Researcher: The target is the sHSP domain of the small heat shock protein hspJ from Dictyostelium discoideum: SKFTSLNPKLKIQETPNQYQIKALIPLNFNKEEISVNVKNNRLIISAFKEIKFENQEKTKLTKFEKYQKTINVSNKNLDFSSIKAQFKDNTLTITIFKQSFEKEIKINIE

The starting binder is a 114-residue nanobody, numbered sequentially along its chain: QVQLQESGGGLVQAGGSLRLSCAASGSISSDAFMGWYRQAPGKQREFVAISRKTNKHAAGSVKGRFTISRDNAKNTVYLQMNSLEPEDTAVYYCNVFVDDRDYWGQGTQVTVSA

Where does it sit?

Modeller: On a face made mostly of strands, including target S35 to F48 and F64 to T70. The face offers exposed aromatics, small polar residues and several positive charges. All three CDRs reach it, as does framework F47. Every structure and binding outcome here is computed, not measured.

Researcher: How does S30R with F97I, or S30->R/F97->I, compare with the starting design, our incumbent?

Modeller: It is predicted to bind far more weakly, with no reliable pose. In CDR3, binder F97 lies against target K66 and Y67, and isoleucine lacks its flat ring. In CDR1, S30 grazes target K39, which might repel arginine. Either mutation could be responsible.

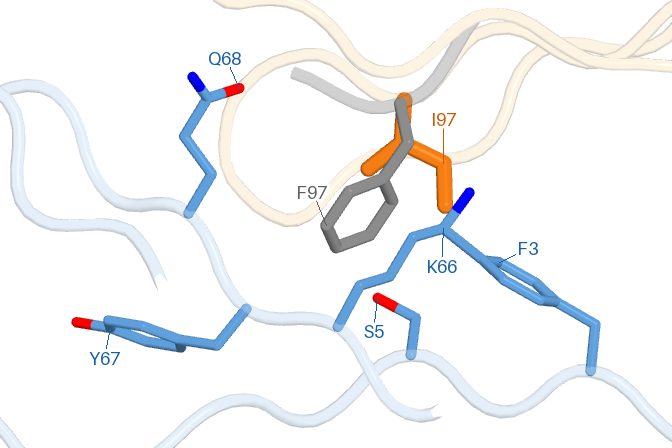
F97->I near target K66, Y67 and Q68, with the old side chain gray, the new one orange and target residues blue. These views use one predicted model apiece and draw its polar contacts as dashes; the text goes by what most predictions agree on, which may be fewer bonds.

Researcher: True or false: F33->I/N95->G binds less tightly than the incumbent.

Modeller: True, by a large predicted margin, and its placement is uncertain. Binder F33 in CDR1 rests on target F48 and K66, while N95 in CDR3 only brushes K66. Losing the ring may cost packing, and glycine may loosen the loop's base.

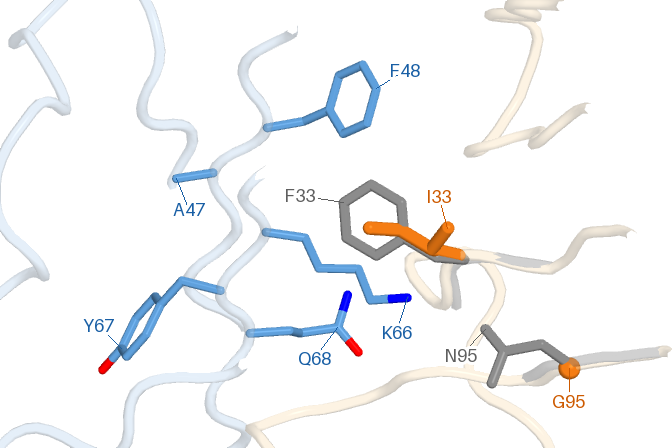
F33->I/N95->G laid onto the earlier design's pose, near target F48 and K66.

Researcher: Does S29->R/D100->E tend to improve or spoil binding?

Modeller: Neither, by prediction, so the incumbent stays. Binder E100 keeps the backbone hydrogen bond to target Q68 and adds a salt bridge to K69. In CDR1, R29 bonds to target T70 but brings positive charge near R42. The effects may cancel.

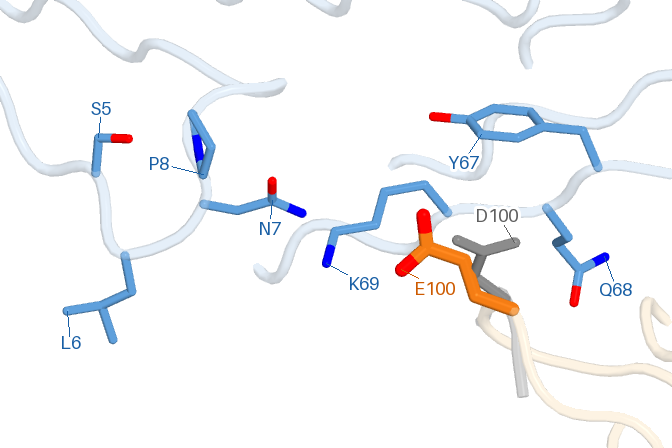
D100->E near target Y67, Q68 and K69.

Researcher: Does S30->Y/F33->I hold onto the target as well?

Modeller: No, it is predicted to hold less well, without a dependable pose. The binder again loses its ring against target F48 and K66, and now puts bulk beside K39.

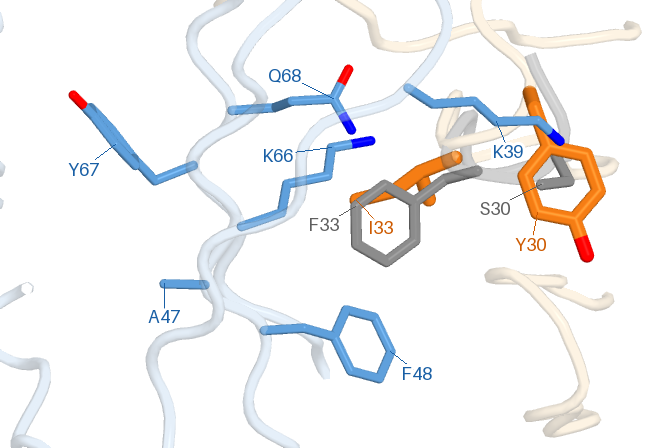
S30->Y/F33->I near target K39, F48 and K66.

Researcher: Any benefit from K53->R/D100->P?

Modeller: None; it is a predicted liability, and no clear pose emerges. Binder K53 in CDR2 scarcely reaches target N37. D100 pairs its backbone with target Q68, and proline, lacking an amide hydrogen, could disrupt that pairing.

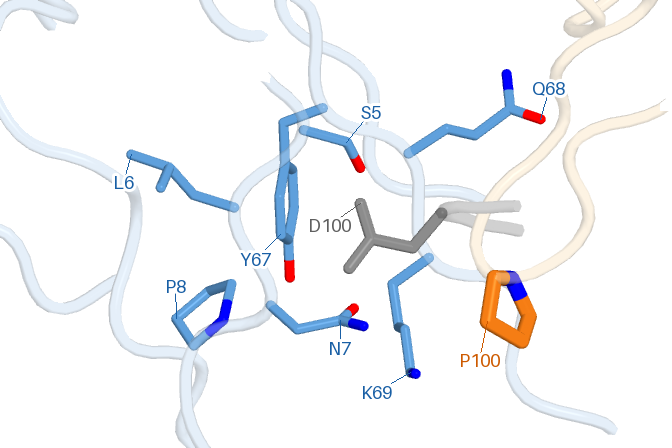
D100->P laid onto the earlier design's pose, near target Q68 and K69.

Researcher: How does A32->T/F33->N compare?

Modeller: Modelled binding is weaker, and the pose is unresolved. Binder A32 only skims target Q68. A small polar asparagine is probably a poor substitute for F33 against target F48 and the hydrocarbon stem of K66.

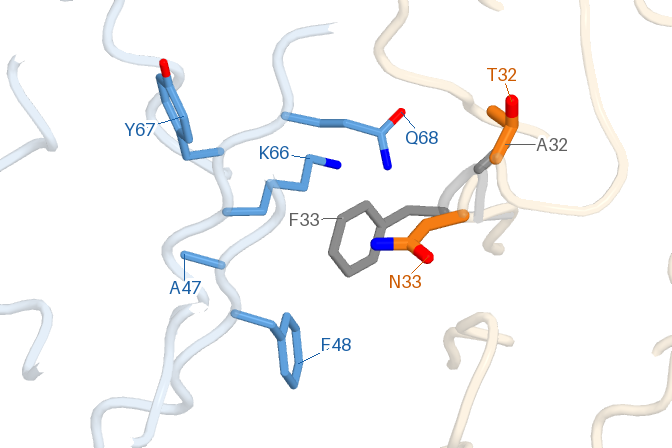
A32->T/F33->N laid onto the earlier design's pose, near target F48, K66 and Q68.

Researcher: True or false: D31->G/F97->L binds less tightly.

Modeller: True, far less in the prediction, with no trustworthy pose. Glycine removes the binder side chain resting on target I44 and may loosen the backbone that bonds to Q68. Leucine keeps position 97 hydrophobic but gives up the ring.

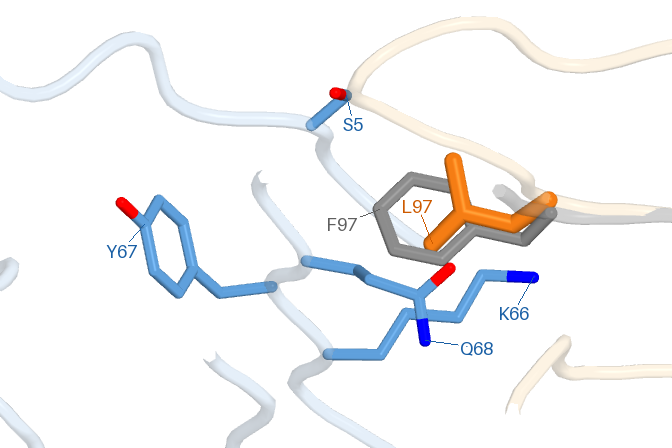
F97->L near target K66, Y67 and Q68.

Researcher: Does S29->D/R52->H improve or spoil binding?

Modeller: It is predicted to improve it, and becomes the incumbent. Where serine hardly reaches target R42, binder D29 forms salt bridges with both K39 and R42. In CDR2, H52 gives up arginine's hydrogen bonds to target S35 and S46, and only grazes S46 and Q68. The charge pairing is a plausible source of the gain, though it is not isolated.

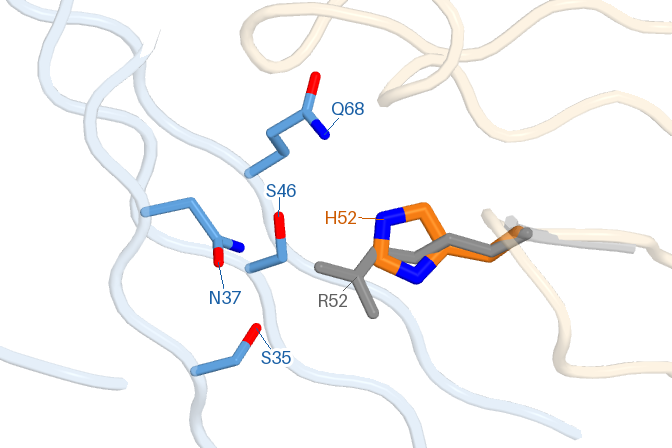
R52->H near target S35, S46 and Q68.

Researcher: Does S30->R/D99->E hold on as well as this incumbent?

Modeller: No, it is expected to hold far less well, and has no settled pose. Binder S30 now hydrogen-bonds to target K39, where arginine would put like charges together. D99 in CDR3 bonds to target Q68 and the backbone of T70, a geometry that longer glutamate may not fit.

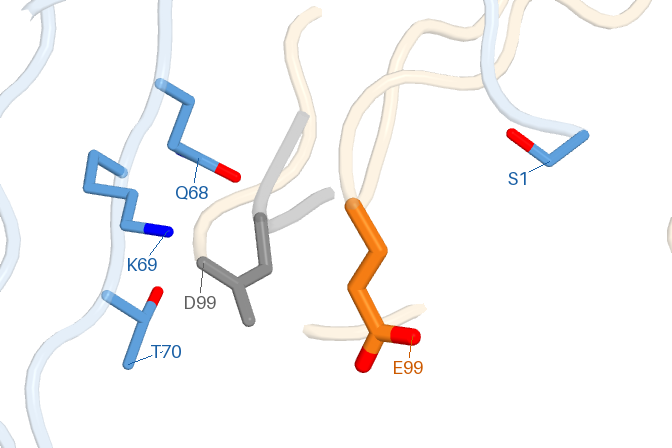
D99->E near target Q68, K69 and T70.

Researcher: Any benefit from D29->N/F33->L?

Modeller: None; the predicted loss is large and the pose uncertain. Neutral asparagine cannot make the salt bridges to target K39 and R42, and leucine replaces the binder ring lying on S46, F48 and K66.

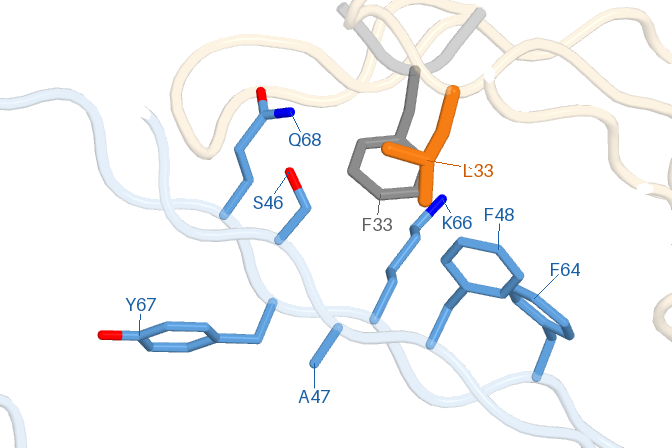
F33->L near target S46, F48 and K66.

Researcher: How does H52->F/K53->R compare?

Modeller: It is predicted to bind more tightly and takes over as incumbent. Binder F52 lies against target S46 and F48, where histidine makes only glancing contacts. R53 rests on target N37 in place of lysine's hydrogen bond. Fuller cover of F48 may help. K53->R also appears in the weaker proline candidate, so its partner mutation or background evidently matters.

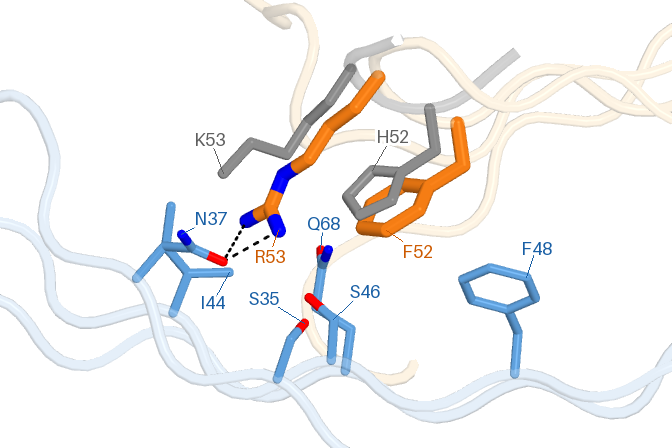
H52->F/K53->R near target N37, S46 and F48.

Researcher: True or false: N55->E/R101->V binds less tightly.

Modeller: False; predicted binding is tighter, and both mutations carry forward. Position 55 in CDR2 rests on target F48 either way, and 101 in CDR3 has no lasting contact. Binder I50 gains packing on target K66, but the contacts do not really explain the result. A more negative binder may suit this positive face.

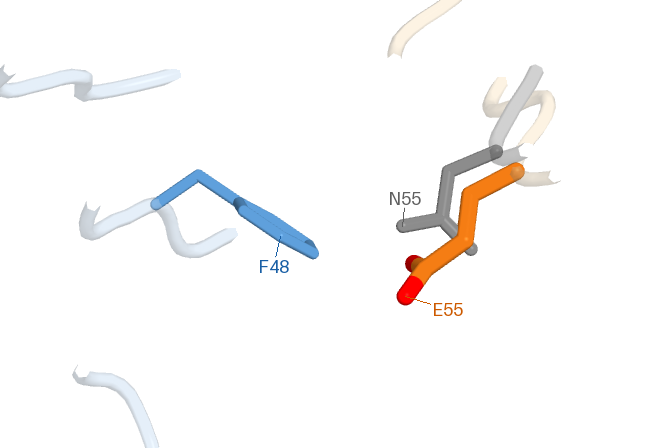
N55->E beside target F48.

Researcher: Does F52->R/R53->K improve or spoil binding?

Modeller: It spoils it badly in the prediction. Binder R52 regains hydrogen bonds to target S35 and S46 but loses the ring's packing on S46 and F48. In the incumbent, R53 bonds to target S35 and N37, whereas lysine hardly reaches N37. Together, F52 and R53 seem to supply both packing and polar bonds.

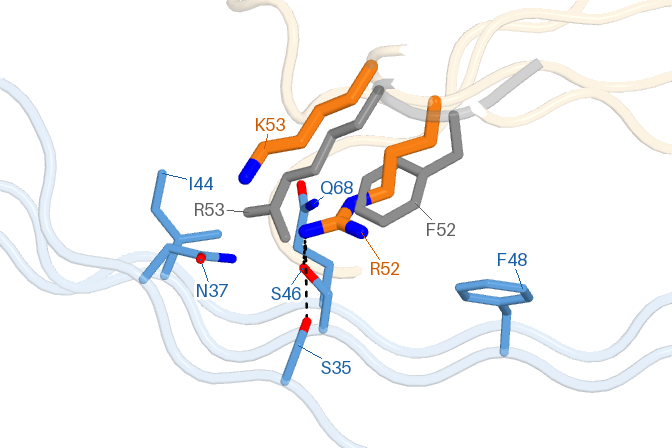
F52->R/R53->K near target S35, N37, S46 and F48.

Researcher: Does R53->L/D99->S hold on as well?

Modeller: No, its computed hold is far weaker. Binder L53 still rests on target N37, but its side chain cannot hydrogen-bond. S99 keeps the backbone bond to target Q68 and loses the one to T70. Binder D29 and D31 also shift from target K39 toward R42, and I50 leaves K66.

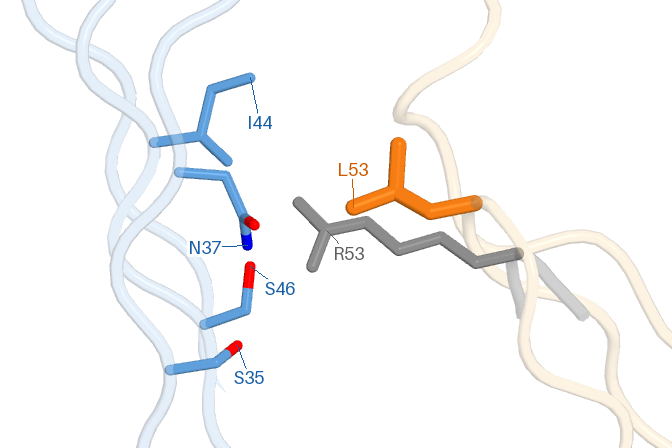
R53->L near target S35 and N37.

Researcher: Any benefit from D31->S/H57->Y?

Modeller: None; it is a predicted setback. Binder S31 keeps the backbone bond to target Q68 but loses the salt bridge to K39 and the packing on I44. In CDR2, Y57 covers target F48 and F64 as histidine does, although binder E55 slips off F48. The lost aspartate is the likelier cause.

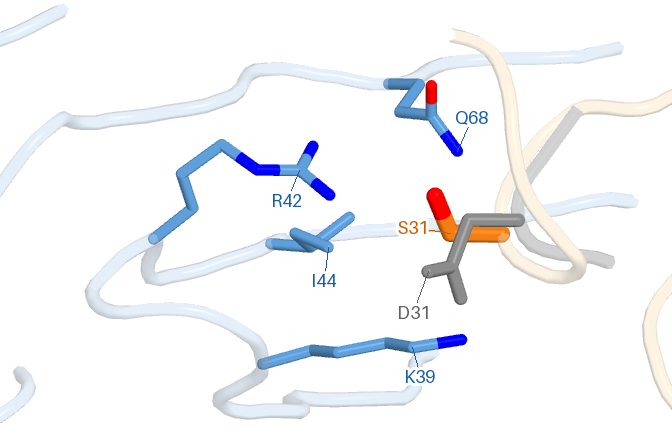
D31->S near target K39, I44 and Q68.

Researcher: How does D29->E/V98->P compare?

Modeller: Predicted binding is about the same, so the incumbent stays. Binder E29 pairs with target R42 instead of K39. In CDR3, P98 gains a backbone bond to target Q68 as D99 loses one, and binder R53 drops its bond to N37. Contacts seem mostly to be exchanged.

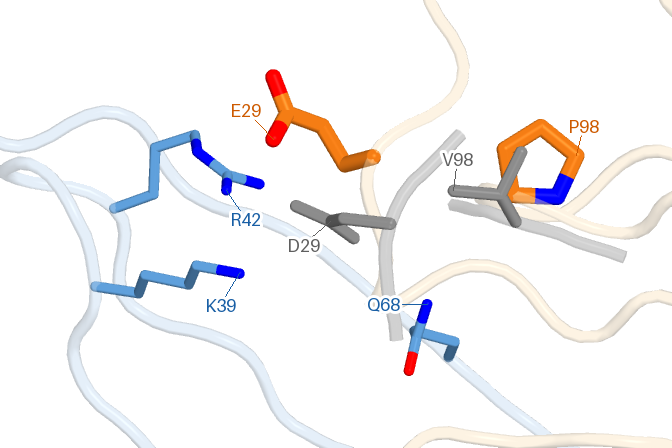
D29->E/V98->P near target K39, R42 and Q68.

Researcher: True or false: R53->N/A58->H binds less tightly.

Modeller: True, as modelled. Asparagine is polar but apparently too short to keep arginine's bonds to target S35 and N37. Binder position 58 in CDR2 only skims target E50 either way, which points toward position 53.

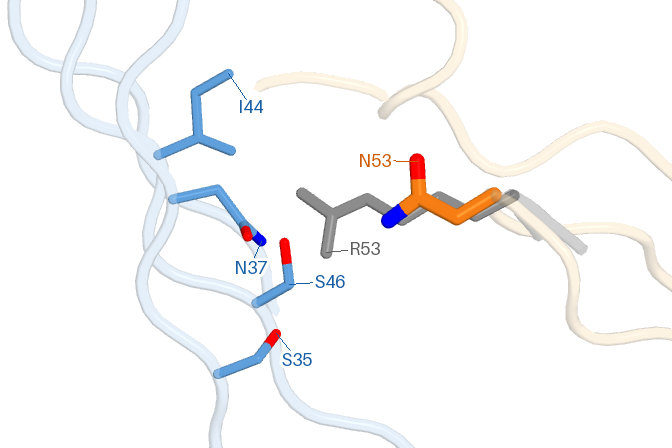
R53->N near target S35 and N37.

Researcher: Does I50->L/F97->Y improve or spoil binding?

Modeller: It is expected to spoil it. Binder Y97 keeps its packing and adds hydrogen bonds to the backbone of target K66 and Q68, while N95 also bonds to K66. But L50 in CDR2 loses K66, and binder F33, Y37 and F52 lose contact with target F64, K66 and S46 respectively. The new bonds apparently do not repay that disturbance.

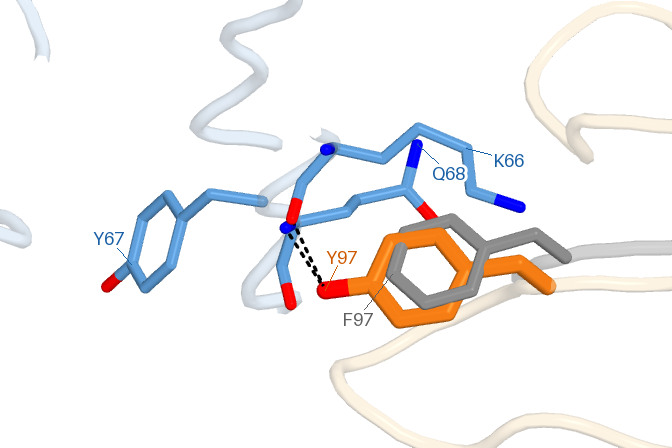
F97->Y near target K66, Y67 and Q68.

Researcher: Does D99->Y/D100->T hold on as well?

Modeller: No, it is predicted to hold far less well. Binder Y99 merely leans on target T70, and T100 grazes L6 and Q68. The hydrogen bonds to Q68 and T70 and the salt bridge to K69 all go, which probably unfastens CDR3 from this strand.

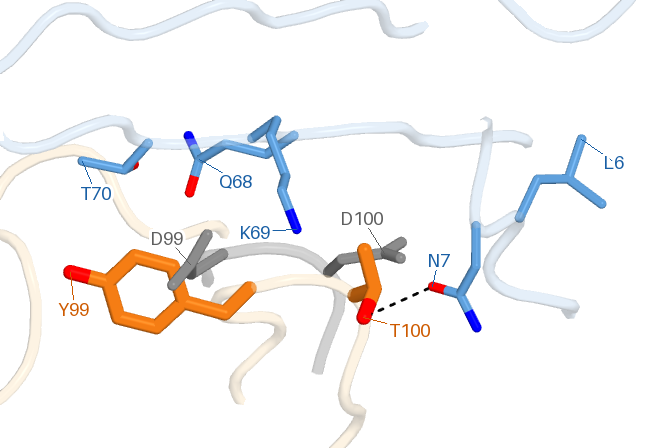
D99->Y/D100->T near target Q68, K69 and T70.

Researcher: Which design comes out best overall?

Modeller: The incumbent carrying S29->D/R52->F/K53->R/N55->E/R101->V, which has a confidently modelled interface and is predicted to bind far better than the start: QVQLQESGGGLVQAGGSLRLSCAASGSIDSDAFMGWYRQAPGKQREFVAISFRTEKHAAGSVKGRFTISRDNAKNTVYLQMNSLEPEDTAVYYCNVFVDDVDYWGQGTQVTVSA

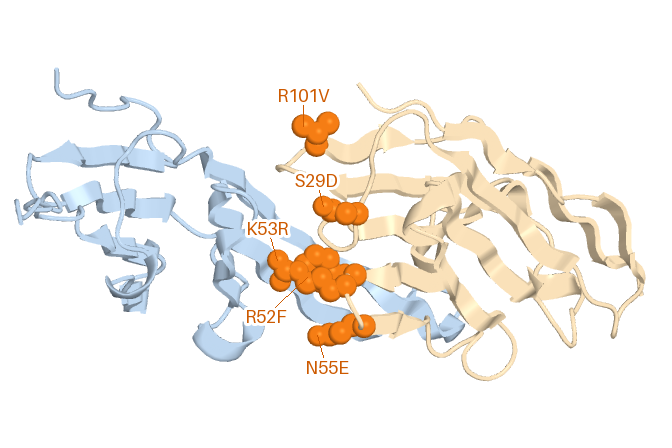
The final complex, with the target pale blue, the binder pale orange and side chains that differ from the start as orange spheres.

Researcher: What does this target want from a binder?

Modeller: Mutations come in pairs here, so single positions are inferences. The predictions favor an aromatic center, with binder F33, F52 and F97 covering target F48, F64, K66 and Y67, supported by F47, I50 and H57.

Around it, they favor acids facing the target's positive charges: binder 29 and 31 by K39 and R42, 100 by K69, and 102 by K66. Glutamate appears tolerated at 29 and 100. Binder R53 has the reach to bond with target S35 and N37, while D99 and the backbone at 100 fasten CDR3 to Q68 and T70.

They disfavor non-aromatic residues at binder 33 and 97, arginine or tyrosine at 30, shorter side chains at 53, proline at 100, and replacing D31 or D99. Extra hydrogen bonds do not appear worth a loss of central packing.